Designing an antibody Fv against a GntR-type helix-turn-helix domain

This site offers an antibody small hydrophobic patches scattered among charged side chains, on helices and the loops beside them. The chemical problem is to cover the greasy parts without stranding a charge or a backbone polar group away from water. The target is an HTH gntR-type domain-containing protein from Oceanidesulfovibrio indonesiensis. All structures and effects on binding here are computed, and none has been tested by experiment.

Target sequence: MAAFRKGATMALERESGLPLWRQVHGILLKEINGGVYRPGERLPSESSLSRRFRVARHTIRRALRSLQEAGVVRTERGRGSIIRDEV

Starting Fv: VH: QVQLVESGGGVVQPGRSLRLSCAASGFTVRKKLMHWVRQAPGKGLEWVAIILLNGGLTYYADSVKGRFTISRDNSKNTLHLQMNSLRAEDTAIYYCARQLIVTHRRGFYYGMDVWGQGTTVTVSS VL: QSVLTQPPSVSEAPRQRVTISCSGSSSISDLLDINWYQQFPGKAPKLLIYYGDYRPSGVSDRFSGSKSGTSASLAISGLQSEDEAYYYCAALDFITFKTVFGGGTKLTVL

Structure prediction before any mutation:
Amino acid sequence: MAAFRKGATMALERESGLPLWRQVHGILLKEINGGVYRPGERLPSESSLSRRFRVARHTIRRALRSLQEAGVVRTERGRGSIIRDEV
Amino acid sequence: QVQLVESGGGVVQPGRSLRLSCAASGFTVRKKLMHWVRQAPGKGLEWVAIILLNGGLTYYADSVKGRFTISRDNSKNTLHLQMNSLRAEDTAIYYCARQLIVTHRRGFYYGMDVWGQGTTVTVSS
Amino acid sequence: QSVLTQPPSVSEAPRQRVTISCSGSSSISDLLDINWYQQFPGKAPKLLIYYGDYRPSGVSDRFSGSKSGTSASLAISGLQSEDEAYYYCAALDFITFKTVFGGGTKLTVL
């Protein structure tokens, strides 16, 4: 299993033509797959992720919604994103 | 138990449209990621489209983007593939498939765990 | 477009072990798990391996996967005639949500 540091190993490609929210989705998904965040853990806050990726909070919210639609996270009360342990 | 059954295949002329259906039993289509996968005669598997949970985000193979639309009807528990502007190279058996996603301590795993038996589409003049 | 490359065919004697390779480009396979599917002629594909030794219920422990870098392998031990089939590797590109299948490998049991 590849080891990832939070926020250290992947950067956005702002001129790639791929929407930033998709890139955020992909990076978080790779971190979850690689064990940076584990089932039952909460992802960092929207504010924290917005600072890390240097993107607007609405971009983070869209990425988190996409992870929810993919069945990887669930949202409690619309604020916290928890990694699902099974779907 | 858990089952997927495709229907709607047939023989059509190039440029025409066809709509495929996939009836699910034993689970709720809305609650799973669903795929269409095709296989031309004598060829390998080719992924076609995916639809995600709830809000229904969709993604397509480049070969069909703009011509095909994946959708689901939650009231009938069915998945659909609308195929417009059909070409000879769209001739294939079309499968619907359910994607499973499971997370555990080390990470998660996924795969297309349930497949239908397919419906045949032939595009010829 | 990302590509998964498999040998077109492999063969081996009964009761022996065979491996089927799957090589990917760096764009989708460096960190993604590779699935394996079995398909008999005229039948639908069947999920065989999620990754490694994680198998769906009902799949024999004679089937196992491994991964190194951008490559993966399916191993089949104790070969039986009923293992003759086509085997496909696949990976989901989690950024684009596109799935890529390998070209498939025909296994012949000699």
């Amino acid at each position: 299993m590849a080891a990832f540091r939070k926020g250290a190993t992947m950067a956005l490609e702002r001129e790639s033509g791929l929407p930033l929210w998709r890139q955020v989705h992909g990076i978080l998904l790779k971190e979850i797959n690689g064990g940076v965040y584990r089932p039952g853990e909460r992802l960092p806050s929207e504010s924290s992720l917005s600072r890390r990726f240097r993107v607007a909070r609405h971009t983070i919210r869209r990425a988190l919604r996409s992870l929810q639609e993919a069945g990887v996270v669930r949202t409690e009360r619309g604020r916290g994103s928890i990694i699902r342990d099974e779907v | 138990q858990v089952q997927l059954v495709e229907s709607g295949g047939g023989v059509v002329q190039p440029g025409r449209s066809l709509r495929l259906s996939c009836a699910a039993s034993g689970f709720t289509v809305r609650k799973k990621l669903m795929h269409w996968v095709r296989q031309a005669p004598g060829k390998g598997l080719e992924w076609v489209a995916i639809i995600l949970l709830n809000g229904g985000l969709t993604y397509y193979a480049d070969s069909v983007k703009g011509r095909f639309t994946i959708s689901r009807d939650n009231s009938k528990n069915t998945l659909h593939l609308q195929m417009n502007s059909l070409r000879a190279e769209d001739t294939a058996i079309y499968y619907c498939a359910r994607q499973l996603i499971v997370t555990h301590r080390r990470g998660f795993y996924y795969g297309m765990d349930v497949w239908g038996q397919g419906t045949t589409v032939t595009v010829s003049s | 477009q990302s590509v998964l490359t498999q040998p077109p065919s492999v063969s081996e004697a009964p009761r022996q072990r065979v491996t089927i390779s799957c090589s990917g480009s760096s764009s989708i396979s460096d960190l993604l798990d590779i699935n394996w599917y079995q398909q008999f002629p005229g039948k639908a594909p069947k999920l065989l391996i999620y990754y490694g030794d994680y198998r769906p219920s009902g799949v024999s422990d004679r089937f196992s996967g491994s991964k190194s870098g951008t490559s993966a392998s399916l191993a089949i031990s104790g070969l039986q005639s009923e293992d003759e089939a086509y085997y496909y590797c696949a990976a989901l590109d989690f950024i684009t949500f596109k799935t890529v299948f390998g070209g498939g490998t025909k296994l012949t049991v000699l």

Numbering runs sequentially along each chain. Binder residues carry VH or VL, and the others belong to the target. Each variant is compared with the parent, the best design so far.

1. This variant combines VH G55E, L57E and T103I with VL F94L. VH Gly55 grazes Glu69, VH Leu57 lies against Ser66 and Glu69, and VH Thr103 rests on Pro39. VL Phe94 covers Leu29, with a backbone hydrogen bond to His25. My guess from the modelling is that the edits strengthen binding, and this becomes the parent. VH Glu57 forms a salt bridge with Arg62, while VH Ile103 packs on Val72 and pairs its backbone with that of Asp85. VH Glu55 still only grazes Glu69, and VL Leu94 keeps the His25 bond but leaves Leu29. The charge pair and larger hydrophobe are plausible contributors, though neither is isolated.

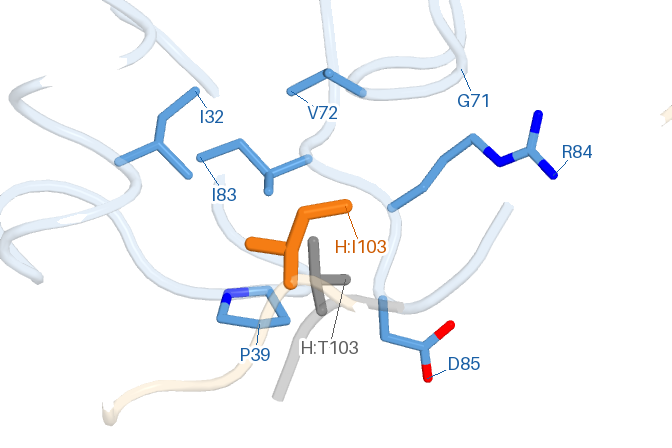
VH T103I near target Pro39, Val72 and Asp85, with the old side chain gray, the new one orange and target residues blue. Dashes in these pictures mark polar contacts in a single prediction; only those that persist from model to model count as bonds in the text.

2. Next come VH G56Y, V102R and I103V with VL F97Y. VH Gly56 skims Glu69, VH Val102 packs on Glu86, VH Ile103 meets Val72 and Asp85, and VL Phe97 sits on His25 and Ala70. Relative to the parent, the variant is predicted to be a poorer binder. VH Arg102 pairs with Glu86 and VL Tyr97 hydrogen-bonds to His25, but VH Tyr56 finds no partner. The Fv shifts, VH Val103 moves to Pro39 and Arg84 without the Asp85 bond, and CDR-H2 loses packing on Glu69 and Gly71. The new polar contacts apparently cannot repay that rearrangement.

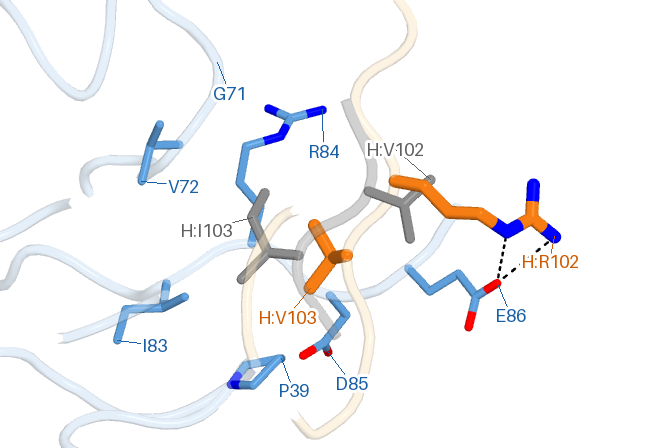
VH I103V and V102R near target Pro39, Val72, Arg84, Asp85 and Glu86.

3. VH I103V is paired with VH F108N. VH Ile103 contacts Val72 and Asp85, and the ring of VH Phe108 covers Leu29, Ile32 and Asn33. According to the prediction, the pair makes the Fv worse at holding the target. VH Val103 settles on Pro39, Asp85 and Glu86, and VH Asn108 retains only a backbone hydrogen bond to Asn33. A small amide probably leaves the hydrophobic patch uncovered, although the valine may share the blame.

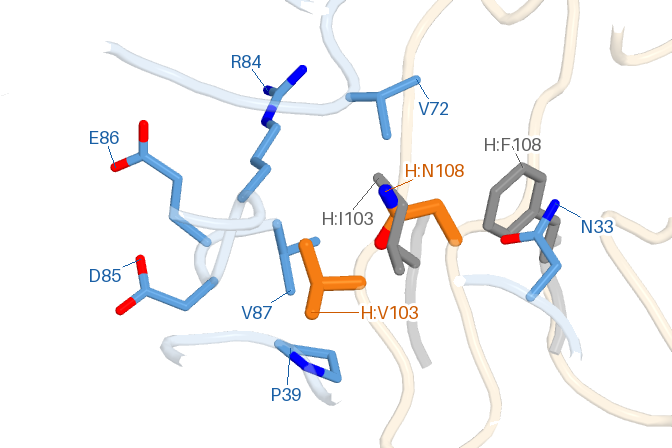
VH I103V and F108N near target Asn33, Pro39, Asp85 and Glu86.

4. The edits are VH N54G, in CDR-H2, and VH Q99V, at the base of CDR-H3. VH Asn54 has no lasting target contact, and VH Gln99 just brushes Val87. Our model suggests that they enhance recognition of the target, and both are carried forward. Neither new residue engages the target, but the Fv reseats. VH Phe108 gains Val72 and Ile83 and VH Ile103 gains Glu86, while some packing on Ala70 and Gly71 goes, as does that of VH Val102 on Glu86. I infer an indirect effect on loop shape that lets the phenylalanine reach more hydrophobic surface.

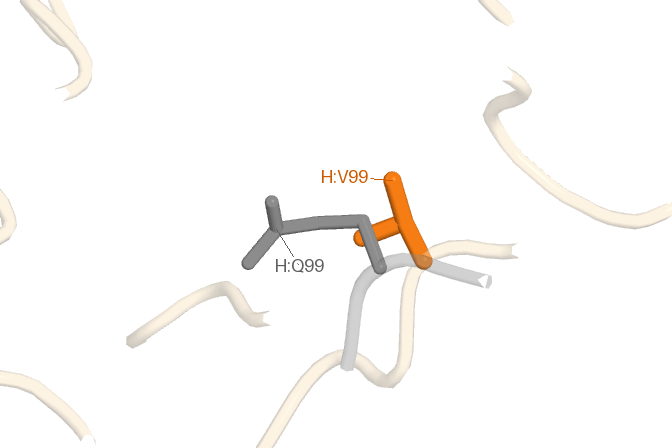
VH Q99V, with no target residue close enough to draw.

5. VH I101L comes with VL L32G. VH Ile101 lightly touches Ala70, Gly71 and Val87, and VL Leu32 makes no steady contact. I expect from the calculation that these edits weaken binding. VH Leu101 packs on Gly71, but VL Leu31 loses Lys30 and VL Ile95 loses its backbone bond to Arg22. VL Gly32 stays clear of the target and may loosen CDR-L1.

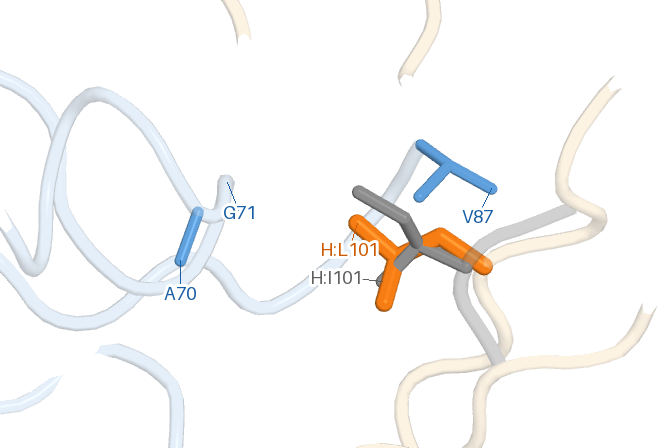
VH I101L near target Ala70, Gly71 and Val87.

6. Here VH H104T joins VL D30N. VH His104 grazes Pro39, and VL Asp30 forms a salt bridge with Lys30. Against the parent, the computed result is a much poorer binder. VH Thr104 still grazes Pro39, while VL Asn30 hydrogen-bonds to Lys30 and packs against it. CDR-H3 trades packing on Ile83, Asp85 and Glu86 for Val72 and Asn33. A neutral amide is probably a weak substitute for a carboxylate opposite this lysine.

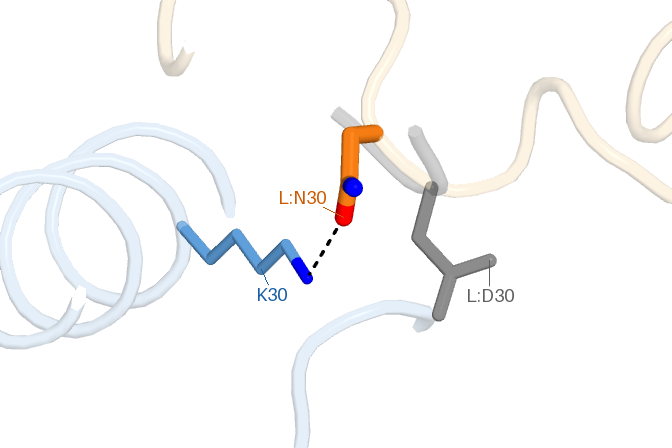
VL D30N beside target Lys30.

7. This variant carries VH L52K, Y59W and F108L with VL L31G. VH Leu52 packs on Glu69, and VH Tyr59 both packs on and hydrogen-bonds to Arg22. VH Phe108 covers Ile32, Val72, Ile83 and Arg84, and VL Leu31 covers Leu29 and Lys30. The prediction is an Fv far worse at holding the target. VH Lys52 lies against Glu69 without a salt bridge, VH Trp59 and VL Gly31 disengage, and VH Leu108 holds only Asn33. The Fv shifts, breaking the Arg62 salt bridge and bringing VH Arg105 near the like-charged Arg38. Several anchors fail together, so I cannot apportion the loss.

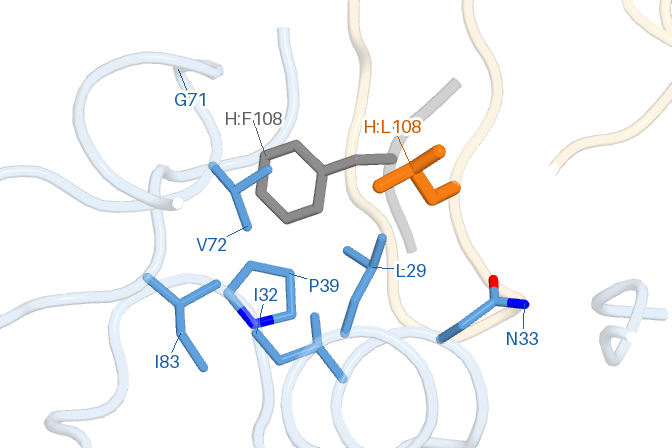
VH F108L near target Ile32, Asn33, Val72 and Ile83.

8. VL L32G and I34V alter CDR-L1 residues that have no persistent target contact. The model suggests that they hinder recognition. The replacements make none either, so contacts do not explain the result. Both variants carrying VL Gly32 fall behind, perhaps because the leucine supports the loop that presents VL Asp30 and Leu31.

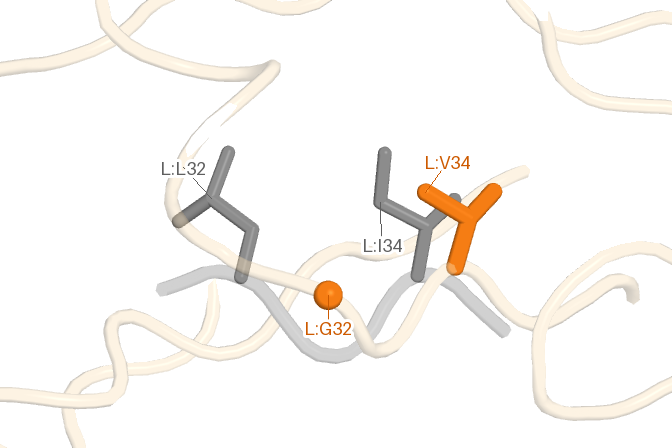
VL L32G and I34V, with no target residue within drawing distance.

9. VH V29I is combined with VH H104T. VH Val29, in CDR-H1, does not engage the target, and VH His104 skims Pro39. My guess, on the computed structures, is that binding is about unchanged, and the parent stays. The new residues behave like the old, with some added packing elsewhere on Glu69, Ala70 and Gly71. Since VH H104T is tolerated here, VL D30N is the likelier cause of the drop in variant 6.

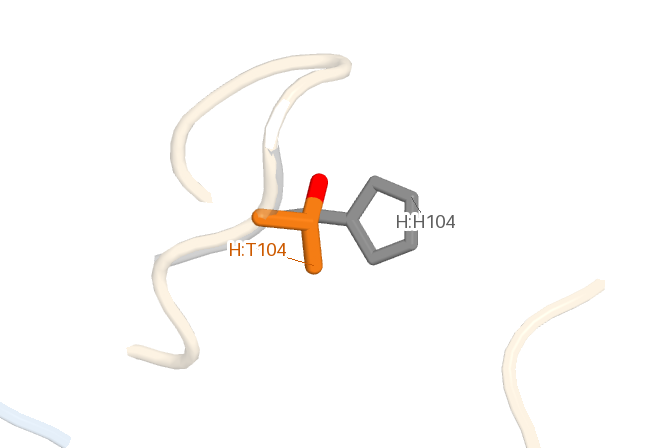
VH H104T, with no target residue near enough to show.

10. VL I28N accompanies VL D30N. VL Ile28 has no steady target contact, and VL Asp30 pairs with Lys30. Compared with the parent, this is predicted to be a poorer binder. Both asparagines merely brush Lys30. Together with variant 6, this suggests that the negative charge matters, though removing the isoleucine may also cost something.

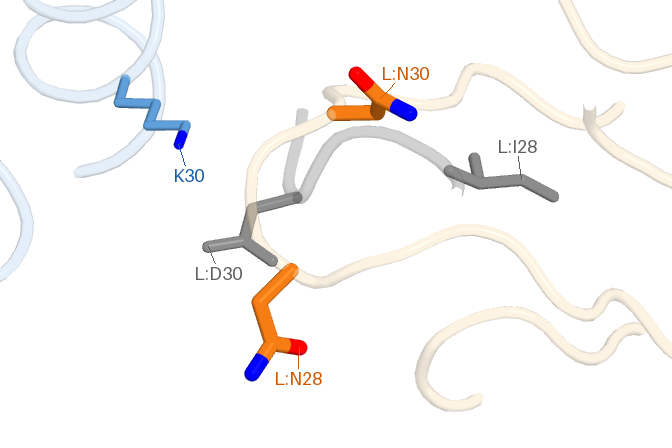
VL D30N and I28N beside target Lys30.

11. The edits are VH G107N and VL F97I. VH Gly107 lightly touches Ile32 and Asn33, and VL Phe97 spans His25 and Ala70. By the prediction, they make the Fv much worse at holding the target. VH Asn107 packs on Asn33, but VL Ile97 reaches only His25. VL Ile95 loses its Arg22 bond and Gly26 packing, VL Leu31 leaves Lys30, and VH Arg106 presses against Arg38. Both the shorter reach of isoleucine and the meeting of positive charges could contribute.

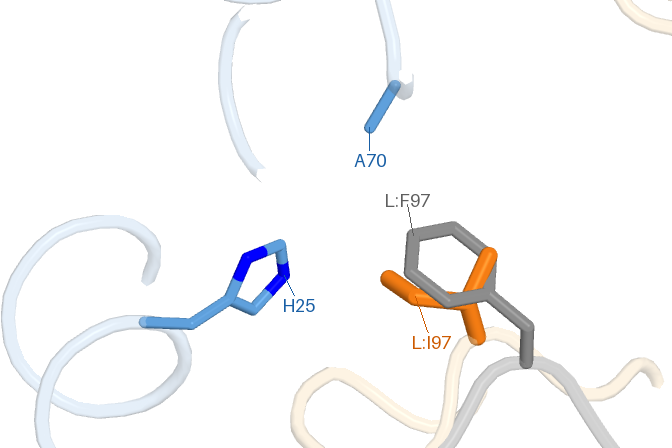
VL F97I near target His25 and Ala70.

12. VH I101Y comes with VL T96V. VH Ile101 grazes Ala70, Gly71 and Val87, and VL Thr96 grazes Leu18 and Arg22. Our model points to impaired recognition. VH Tyr101 packs on Gly71 and hydrogen-bonds to the backbone of Gly71 and Val72, while VL Val96 just brushes Arg22. However, VH Phe108 gives up Ile83 and Arg84 for Leu29, which VL Leu94 vacates. As in variant 5, closer contact at Gly71 seems not to repay losses elsewhere.

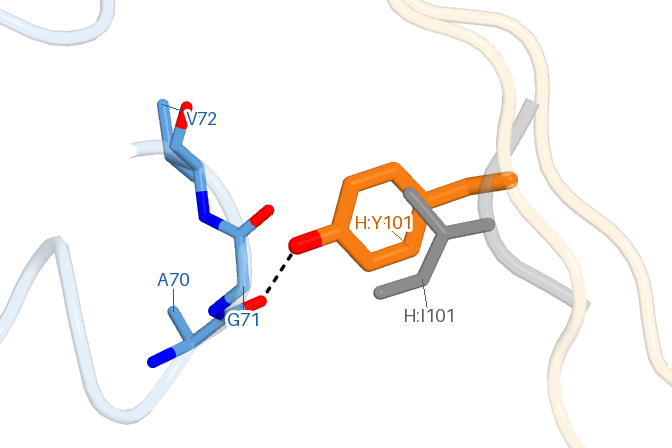
VH I101Y near target Ala70, Gly71 and Val72.

13. This variant combines VH Y59F, R105K and G107N with VL F97E. VH Tyr59 hydrogen-bonds to Arg22, VH Arg105 has no stable partner, VH Gly107 skims Ile32 and Asn33, and VL Phe97 rests on His25 and Ala70. I expect from the modelling that binding weakens greatly. No reliable arrangement of the complex emerges, so new contacts cannot be read. Removing the tyrosine hydroxyl and putting a carboxylate where a ring packed are both plausible liabilities.

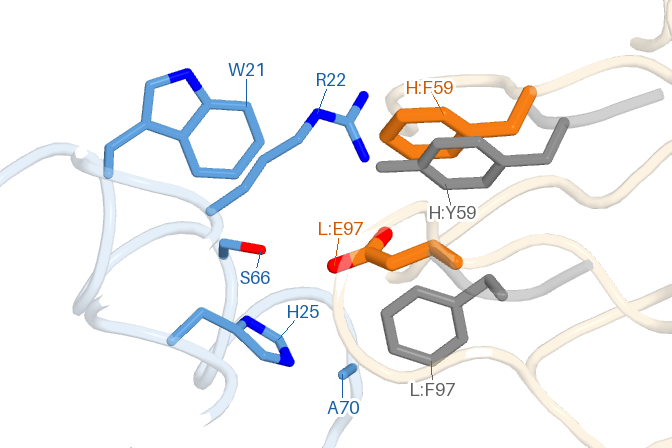
VL F97E and VH Y59F near target Arg22, His25 and Ala70.

14. VH L52T and L53M change neighbouring CDR-H2 leucines. Both pack on Glu69, and VH Leu53 also makes a backbone-to-backbone hydrogen bond with it. Relative to the parent, the predicted binder is far poorer. VH Thr52 still touches Glu69, but VH Met53 moves to Gly71 without the backbone bond. The Arg62 salt bridge goes, along with the VL Ile95 bond to Arg22 and VL Phe97 packing on His25. The leucines probably help hold this loop in register.

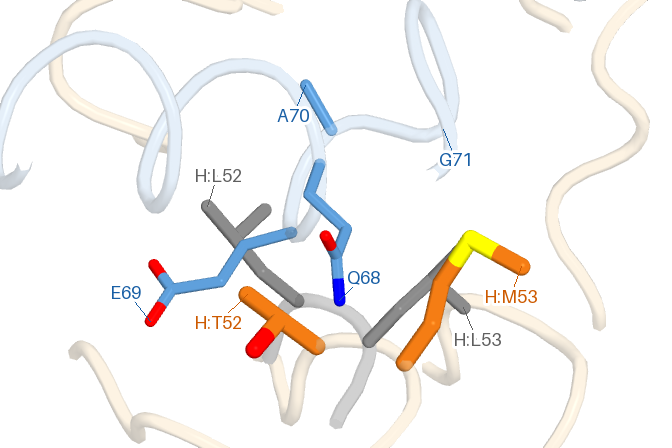
VH L53M and L52T near target Glu69, Ala70 and Gly71.

15. VH L53R and I103V are joined by VL L31Q and T96E. VH Leu53 holds Glu69, and VH Ile103 lies across Pro39 and the stretch from Arg84 to Val87. VL Leu31 covers Leu29 and Lys30, and VL Thr96 grazes Leu18 and Arg22. According to the prediction, the Fv becomes worse at holding the target. VH Arg53 keeps the Glu69 backbone bond but approaches Arg84, and VH Val103 lets go of Arg84 and Val87. VL Gln31 disengages, while VL Glu96 remains peripheral. Repulsion and reduced packing are the likely costs.

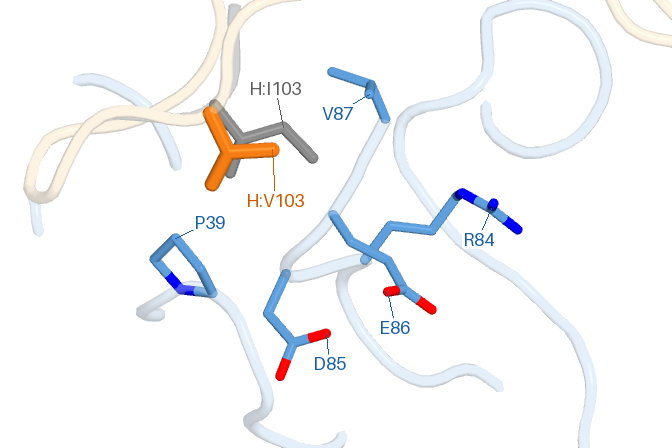
VH I103V near target Pro39 and Arg84 through Val87.

The best design is variant 4, carrying VH N54G, G55E, L57E, Q99V and T103I with VL F94L. It is predicted to bind far better than the starting Fv, with moderate confidence in the modelled interface.

Final Fv: VH: QVQLVESGGGVVQPGRSLRLSCAASGFTVRKKLMHWVRQAPGKGLEWVAIILLGEGETYYADSVKGRFTISRDNSKNTLHLQMNSLRAEDTAIYYCARVLIVIHRRGFYYGMDVWGQGTTVTVSS VL: QSVLTQPPSVSEAPRQRVTISCSGSSSISDLLDINWYQQFPGKAPKLLIYYGDYRPSGVSDRFSGSKSGTSASLAISGLQSEDEAYYYCAALDLITFKTVFGGGTKLTVL

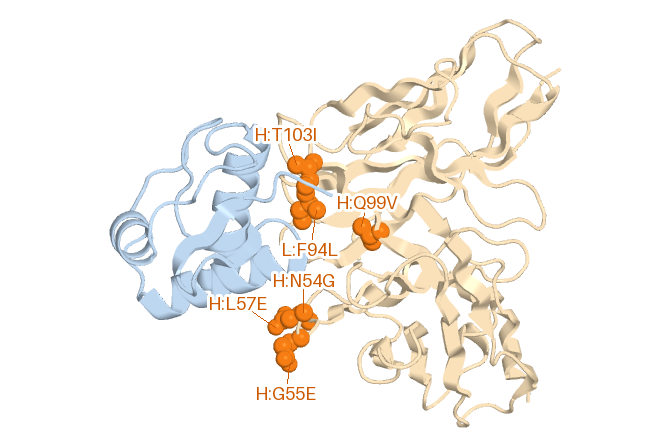
The final complex, with the target pale blue, the binder pale orange and side chains that differ from the start as orange spheres.

Because the edits came in groups, these preferences are inferences. The predictions favor hydrophobic anchors: phenylalanine at VH 108 over Ile32, Val72 and Ile83, isoleucine at VH 103 between Pro39 and the target's tail, and phenylalanine at VL 97 across His25 and Ala70. Leucines suit VH 52 and 53 against Glu69, and VL 31 over Leu29 and Lys30. Around these, they favor carboxylates at VL 30 for Lys30 and VH 57 for Arg62, although the latter sits near Glu69, and tyrosine at VH 59 for Arg22. Backbone hydrogen bonds from VL Leu94 to His25, VL Ile95 to Arg22, VH Leu53 to Glu69 and VH Phe108 to Asn33 complete the core, with VH Tyr110 bonding to the Ala70 backbone.

Away from direct contact, the predictions favor the pairing of VH Gly54 and Val99, and keeping VL Leu32. They argue against shrinking the anchors, neutralizing VL Asp30, bringing positive charge toward Arg38 or Arg84, and buying a new polar contact at the expense of established packing.